A binder to this site on an anti-sigma factor antagonist from Bacteroidia faces a mixed chemical surface. Along one helix, carboxylates lie among a lysine, a methionine and leucines, while the neighbouring stretch of chain exposes backbone groups. An antibody Fv must accommodate charges of both signs, nonpolar side chains and hydrogen-bonding partners within one small area.

The target sequence is: MNIETKQVNSITIMKLGETNRLYALNANIAKEKMNEFLSQPKSRLIVDFEEISFIDSSGFGALLSALKTSKEHKSFIKLCNINKDVMELIELMQLDSIFDILQDQTACINSFSSVE

The starting Fv is: VH: QVQLVESGGGVVRPGRSLRLSCAASGFTINSYSMNWVRQAPGKGLEWVAYIRGRRGHKYYRDSVKGRFTISRDDSKNTLYLQMNSLRTEDTAVYYCARELQLLISPPLTHTGLDVWGLGTTVTVSS VL: DIVMTQSPLSLSVTPGEPASISCRSSQSLLSGRGLNRLDWYLQKPGHSPQLLIYLASNRASGVPDRFSGSGSGTEYTLKISRVEAEDVGVYYCMQTFYLLLTFGQGTKLEIK

In silico complex, binder last:
């Protein structure tokens, strides 16, 4: 898995790439990278799923760990570019009610501005 | 018994607003992904927006983002499209459409627009 | 953006003869769940569109068995085994794999 990061102002954008899966073989790598950013107080993380077409229980575990870290450190995580297959899996797990999911990176960036 | 009925179309000048409504009967609107699809005169079909899930996650085509808002009122079983800053290129028949839900294997699969309304016409002209 | 390309754009068919319409996507529509997320619609003159085929090959309820869909990945085909007068209209493919939904430009079917 390639994890590409960039900064837009004070927002970190993390794109999961070089694989179409977030699963047992790479979930721990993704978890550690997300938590590295989210353990900094008031940090703002966008995770872009454009290349991801499948998530297993380990992948969801990584996302839940990131959500927990964000609450503990008062930092923020938003998810975007989720396709139909992945959204259907998120809904099966009933995680669509607890994650902040938006259409794309621009929607996520704008949502940080409008909360103020 | 399943039916969608659009209303709220009309003739407006550029820069004005309209709100389209789509009343659903025979099913619960918040249990489905609901779509707006438009068709300009003499042109093909163009997807505009959908809303899905109980939290109401919203998705838009790029040309309407920031101008149009899809929403629903679960107590009225009605889908809406708020159209602001209308342009002449927004002139079209607007259809409300429901996505088919399938249990092939968990999770449910949402695909295919299986129920369509008759459409409501929006004309944006000077 | 995904580009959906239909061919032909217009088709004139003698009643009782077969018809075939192709749809090509600029990227694969084969999902991680093994689903080909491509639908077909018919819009008869003066009517709303109606679903014919979902997930590439499944007929919607009430659609005659003379309609069939096939294909995978980037290339899909709608076939009508014996065209009838009621089949006149514009046929659209639509992808439902990606976040933003995209229709093809349409194929007009006429009777000779």
């Amino acid at each position: 898995m390639n994890i590409e990061t960039k900064q837009v102002n004070s927002i970190t954008i993390m794109k999961l790439g070089e694989t179409n899966r977030l699963y047992a073989l790479n979930a721990n790598i993704a978890k550690e990278k997300m938590n590295e950013f989210l353990s900094q107080p008031k940090s703002r993380l966008i995770v872009d799923f454009e290349e991801i077409s499948f998530i297993d229980s380990s992948g969801f575990g990584a996302l839940l760990s990131a959500l927990k870290t964000s609450k503990e450190h008062k930092s923020f995580i938003k998810l975007c570019n989720i396709n139909k297959d992945v959204m259907e899996l998120i809904e099966l797990m009933q995680l669509d009610s607890i994650f902040d999911i938006l259409q794309d990176q621009t929607a996520c960036i704008n949502s940080f501005s409008s909360v103020e | 018994q399943v039916q969608l009925v659009e209303s709220g179309g009309g003739v407006v000048r550029p820069g004005r607003s309209l709100r389209l409504s789509c009343a659903a009967s025979g099913f619960t609107i918040n249990s489905y992904s609901m779509n707006w699809v438009r068709q300009a005169p003499g042109k093909g079909l163009e997807w505009v927006a959908y809303i899905r899930g109980r939290r109401g996650h919203k998705y838009y085509r790029d040309s309407v983002k920031g101008r149009f808002t899809i929403s629903r009122d679960d107590s009225k079983n009605t889908l809406y499209l708020q159209m602001n800053s209308l342009r002449t290129e927004d002139t079209a028949v607007y259809y409300c459409a429901r996505e088919l839900q399938l249990l092939i294997s968990p999770p449910l699969t949402h695909t295919g627009l299986d129920v369509w309304g008759l459409g409501t016409t929006v004309t944006v002209s000077s | 953006d995904i580009v959906m390309t239909q061919s032909p754009l217009s088709l004139s068919v003698t009643p009782g003869e077969p018809a075939s319409i192709s749809c090509r996507s600029s990227q694969s529509l084969l999902s991680g769940r093994g689903l080909n997320r491509l639908d077909w619609y018919l819009q008869k003159p003066g009517h709303s569109p109606q679903l014919l085929i979902y997930l590439a090959s499944n007929r919607a309820s009430g659609v005659p068995d003379r309609f069939s869909g096939s294909g995978s990945g980037t290339e899909y085909t709608l076939k009508i085994s014996r065209v009838e007068a009621e089949d006149v209209g514009v046929y659209y493919c639509m992808q439902t794999f990606y976040l933003l939904l995209t229709f093809g430009q349409g194929t007009k079917l006429e009777i000779k």

All structures and outcomes described here are computational predictions, and none has been checked by experiment. Numbering runs sequentially along each chain; binder residues are marked VH or VL, and unmarked residues belong to the target. In the starting design, which is the first baseline, VL CDR1 faces Asp85 and Glu88, VH CDR3 spans Lys84 to Leu92, and VH CDR2 reaches from Met87 and Glu91 to Gln103.

The first candidate combines VH Arg52→Leu with VL Ser31→Thr, and predicted affinity falls. Leucine still lies against Met87 but cannot reproduce the arginine's salt bridge to Glu91, while threonine contacts Asp85 without the serine's hydrogen bond. These polar losses apparently outweigh the removal of a positive charge near Lys84.

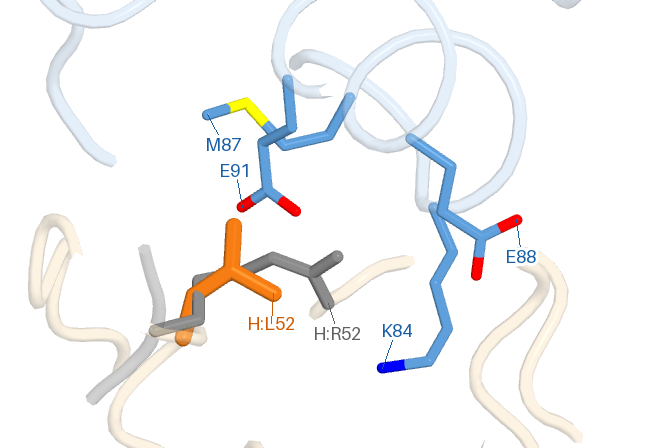
VH Arg52→Leu beside target Lys84, Met87 and Glu91, with the old side chain gray, the new one orange and target residues blue. Throughout, dashed lines are the polar contacts of just the one model drawn; some don't hold up in repeat predictions, and the text doesn't count them.

With VH His57→Lys and VL Ser31→His, the predicted effect is strongly negative. In the baseline, VH His57 hydrogen-bonds to the backbone of Asp96 and Ile101, and VL Ser31 to Asp85. The candidate cannot be placed reliably on the target, so there are no new contacts from which to explain the loss.

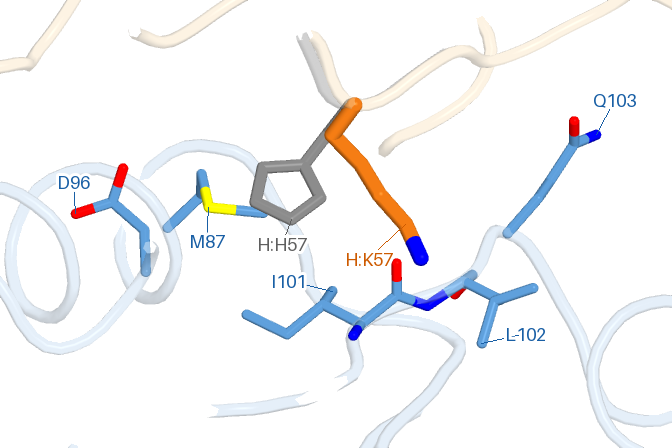
VH His57→Lys, overlaid on the baseline pose, near target Met87, Asp96 and Ile101.

The pair VL Leu99→Ile and VL Leu100→Ala is superior by the score and becomes the baseline. In CDR3, VL Leu99 only grazes the target, whereas isoleucine rests against Met87; VL position 100 stays marginal to Gln103. Branching closer to the backbone plausibly improves the nonpolar fit, although the substitutions are not tested separately.

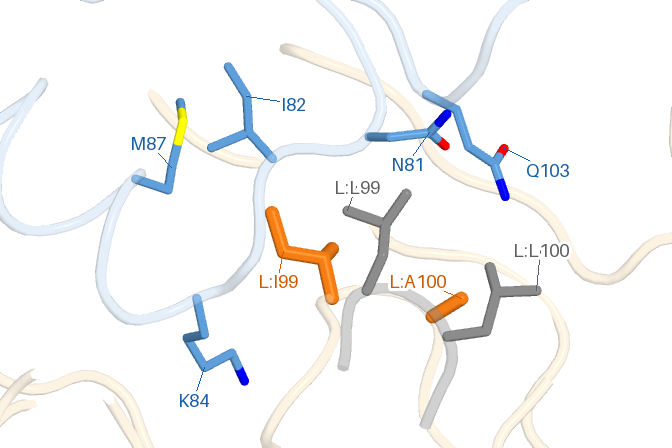
VL Leu99→Ile and Leu100→Ala with target Lys84, Met87 and Gln103.

When VL Leu35→Met accompanies VL Arg37→His, predicted affinity falls sharply. VL Arg37 lies along Lys84 and forms salt bridges with Asp85 and Glu88, but the shorter, largely neutral histidine scarcely reaches Asp85. Since VL position 35 is peripheral before and after, the missing arginine is the likelier cause.

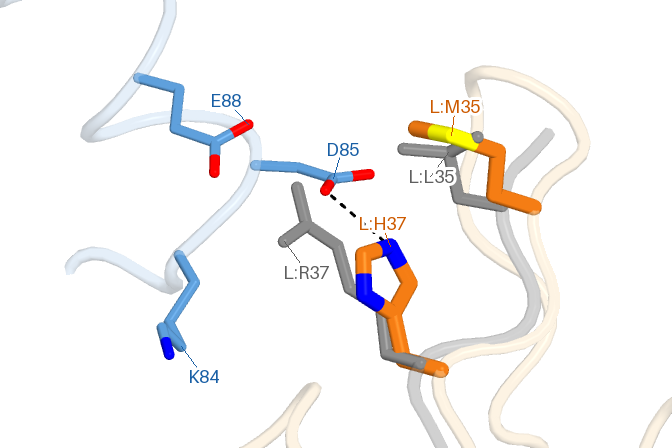
VL Arg37→His and Leu35→Met opposite target Lys84, Asp85 and Glu88.

Introducing VH Arg55→Thr and VH Tyr59→Thr leaves predicted affinity essentially unchanged, and the baseline stands. VH position 55 trades hydrogen bonds to the backbone of Ser97 and Phe99 for contact with Asp96, while VH Thr59 meets Gln103 as the tyrosine does. Neither large side chain seems indispensable here.

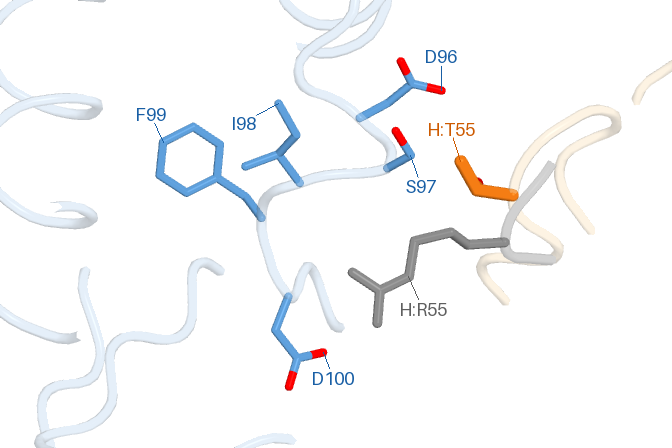
VH Arg55→Thr beside target Asp96, Ser97 and Phe99.

For VH Gly53→Arg with VH His57→Tyr, predicted affinity rises markedly, and both are carried forward. The tyrosine keeps contact with Met87, leans on Asp96 and Ile101, and hydrogen-bonds to the backbone of Asp96 and Phe99 rather than Asp96 and Ile101. VH Arg53 only brushes Glu91, though its charge may suit this acidic neighbourhood. Either substitution could account for the gain.

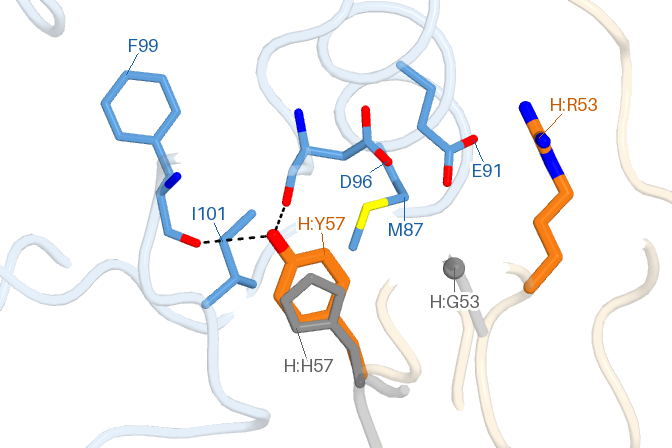
VH His57→Tyr and Gly53→Arg among target Met87, Glu91, Asp96, Phe99 and Ile101.

A candidate bearing VH Tyr59→Ser and VL Arg37→Val is far inferior by the score. Serine adds a hydrogen bond to Gln103, but valine abandons Lys84, Asp85 and Glu88, and VH Tyr57 loses its bonds to the target backbone. VH Arg52 and VH Arg53 now pair with Glu88, apparently without making up the difference.

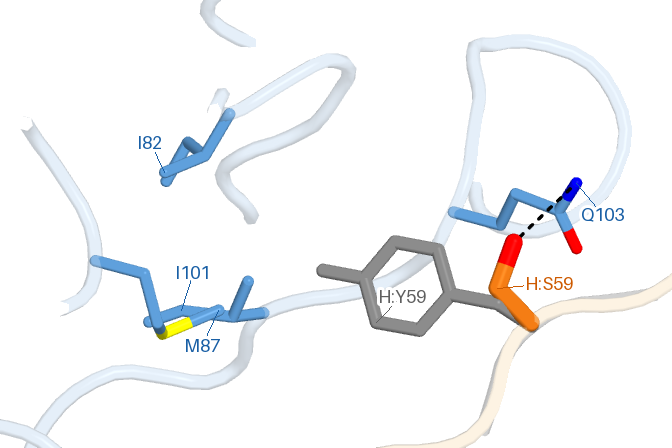
VH Tyr59→Ser near target Met87, Ile101 and Gln103.

The predicted effect of VH Tyr57→His with VH Pro107→Ile is positive, making this the new baseline. Histidine retains only the contact with Ile101, and the CDR3 isoleucine meets Leu89 where proline also covers Glu88 and Leu92. Elsewhere, VH Arg55 gains contact with Ser97, and VL Phe97 replaces VL Ile99 against Asn83. The contacts do not readily explain the improvement.

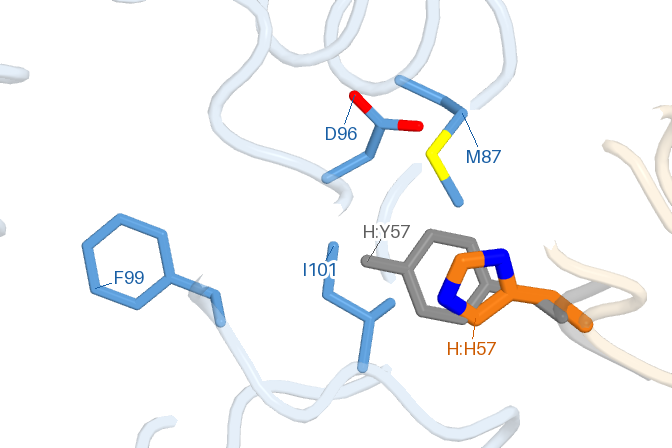
VH Tyr57→His with target Met87, Asp96, Phe99 and Ile101.

On combining VH His57→Thr with VL Thr96→Phe, predicted affinity falls steeply. The small threonine nearly loses touch with Ile101, while phenylalanine presses against Lys84, which VL Thr96 hardly reaches. The cost may come from removing a ring at VH position 57, from crowding a charged lysine with nonpolar bulk, or from both.

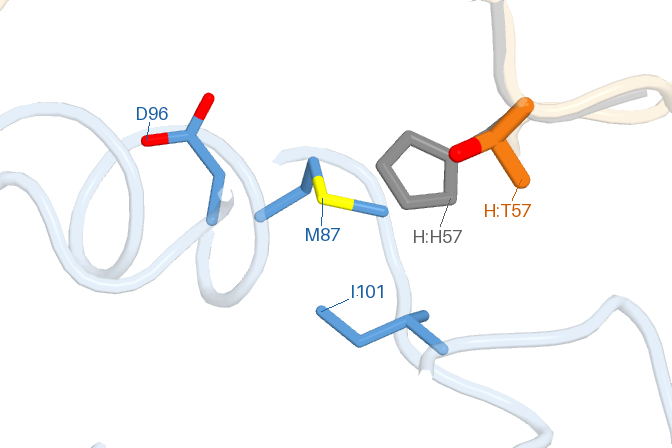
VH His57→Thr facing target Met87, Asp96 and Ile101.

Together, VH Tyr59→Thr and VH Glu99→Ser have a strongly negative predicted effect. Contact with Gln103 persists, but the salt bridge from VH Glu99 to Lys84 disappears. Because the same threonine is tolerated in an earlier pairing, the loss of the lysine's countercharge is the more probable explanation.

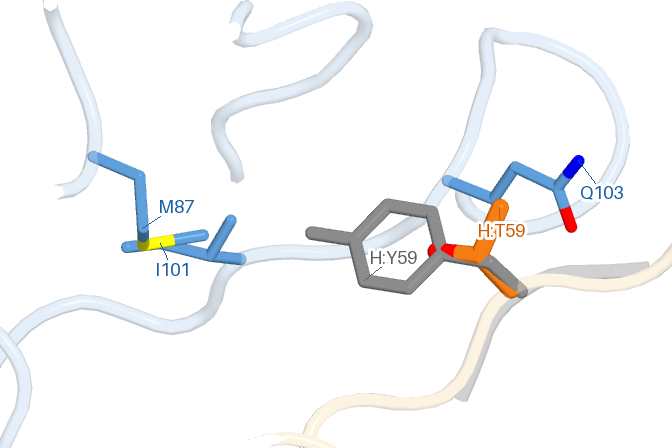
VH Tyr59→Thr beside target Met87, Ile101 and Gln103.

The candidate with VH Tyr59→Leu and VL Thr96→Ile is inferior by the score. Leucine preserves the Gln103 contact, isoleucine moves up against Lys84, and VL Phe97 parts from Asn83. As with phenylalanine, a larger hydrophobic residue at VL position 96 may be a poor neighbour for the lysine, although the leucine could contribute.

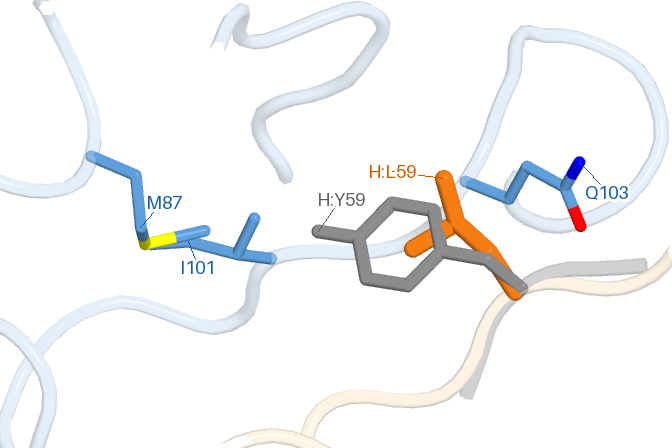
VH Tyr59→Leu with target Met87, Ile101 and Gln103.

Predicted affinity holds steady with VH Pro106→Trp and VL Ser31→Arg, and neither is retained. Despite its size, tryptophan remains at the fringe of Leu92, as proline does. The arginine gives up the serine's hydrogen bond to Asp85 and settles against Ser53, an exchange that seems roughly even.

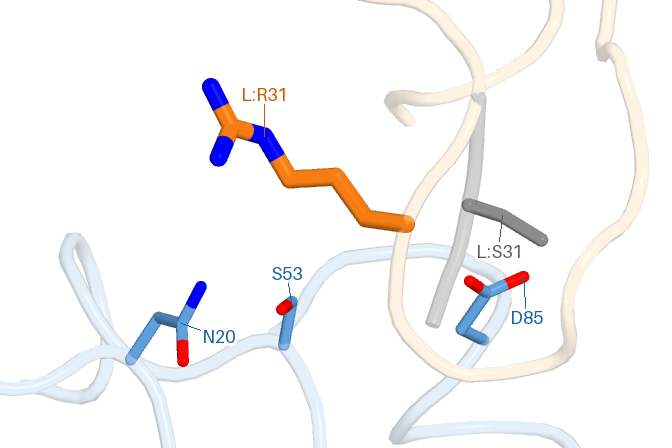
VL Ser31→Arg near target Asn20, Ser53 and Asp85.

For VH Lys58→His with VL Tyr98→Gln, the predicted effect is neutral, leaving the baseline in place. VH position 58 only skims Gln103 in either form. Glutamine largely loses the tyrosine's contact with Asn83, but VL Ile99 now reaches that residue and may compensate.

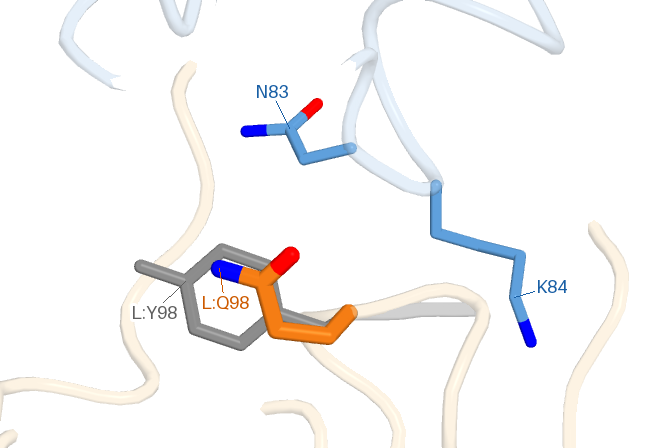
VL Tyr98→Gln next to target Asn83 and Lys84.

With VL Arg33→Asn and VL Phe97→Asn, predicted affinity falls. VL Asn33 adds a hydrogen bond to Asp85 but, being neutral, forfeits the salt bridge to Glu88. VL Asn97 loses both the ring's close contact with Asn83 and the main-chain hydrogen bond to Lys84. Neighbouring VL contacts also lapse, suggesting a general loosening around these target residues.

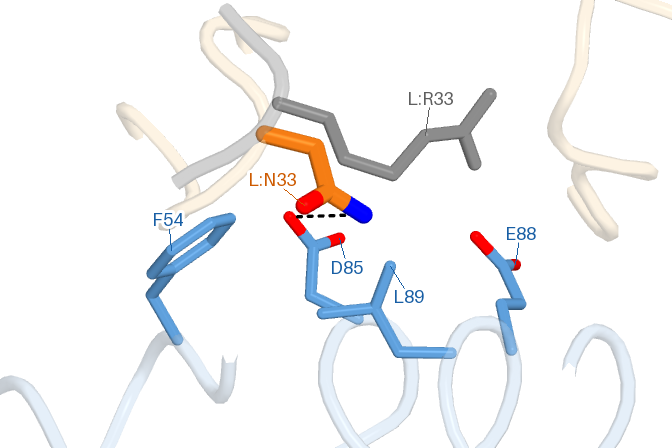
VL Arg33→Asn among target Phe54, Asp85, Glu88 and Leu89.

The combination of VH His110→Asp and VL Ser31→Asn is level with the baseline by the score and is not adopted. Aspartate brings negative charge close to Glu88 and Glu91, yet its backbone still bonds to Glu88, and asparagine preserves the hydrogen bond to Asp85. A new salt bridge from VH Arg53 to Glu91 may offset the repulsion and the loss of VL CDR1 backbone bonds to Asp85.

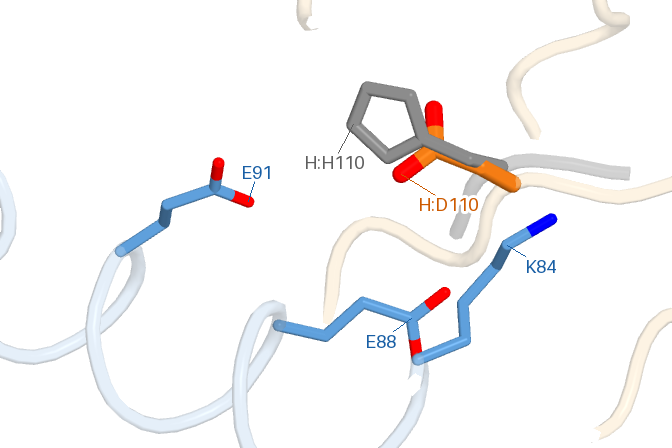
VH His110→Asp opposite target Lys84, Glu88 and Glu91.

Pairing VL Ser31→Tyr with VL Arg37→Asn gives a candidate far inferior by the score. Tyrosine touches Asp85 without hydrogen-bonding to it, asparagine makes no lasting contact with the target, and VH His110 disengages from Glu88. New salt bridges from VH Arg52 and VH Arg53 again seem unable to replace those of VL Arg37.

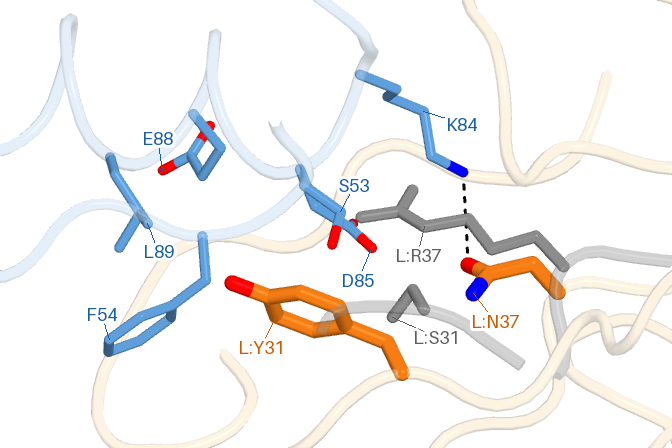
VL Ser31→Tyr and Arg37→Asn with target Ser53, Lys84, Asp85 and Glu88.

The best design overall carries VH Gly53→Arg, VH Pro107→Ile, VL Leu99→Ile and VL Leu100→Ala, with VH position 57 returned to histidine. Its interface is modelled with confidence, and its predicted affinity is far above that of the start.

Its sequence is: VH: QVQLVESGGGVVRPGRSLRLSCAASGFTINSYSMNWVRQAPGKGLEWVAYIRRRRGHKYYRDSVKGRFTISRDDSKNTLYLQMNSLRTEDTAVYYCARELQLLISPILTHTGLDVWGLGTTVTVSS VL: DIVMTQSPLSLSVTPGEPASISCRSSQSLLSGRGLNRLDWYLQKPGHSPQLLIYLASNRASGVPDRFSGSGSGTEYTLKISRVEAEDVGVYYCMQTFYIALTFGQGTKLEIK

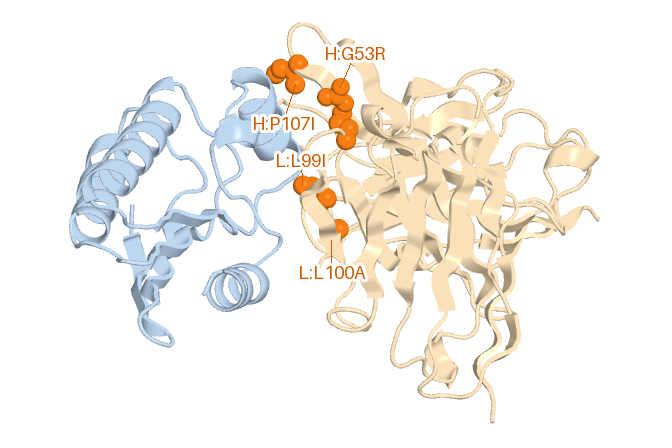
The final complex, with the target pale blue, the binder pale orange and side chains that differ from the start shown as orange spheres.

The predictions favor, above all, a binder that complements the charges of Lys84, Asp85 and Glu88. This means arginine at VL position 37, reaching the carboxylates, and glutamate at VH position 99, opposite the lysine. Every candidate lacking either fares much worse, albeit always with a second substitution present. VL Arg33 against Glu88 and VH Arg52 against Glu91 appear to support this core.

Around it, the favored designs place isoleucine at VL position 99 against Met87 and at VH position 107 against Leu89, with a histidine or tyrosine ring at VH position 57 beside Ile101 and arginine at VH position 53 near Glu91, though their separate contributions are unresolved. VH positions 55, 58, 59, 106 and 110 and VL positions 31 and 98 tolerate at least some change. The predictions argue against nonpolar bulk at VL position 96, against lysine or threonine at VH position 57, and most consistently against exchanging the core salt-bridging side chains for shorter, neutral ones.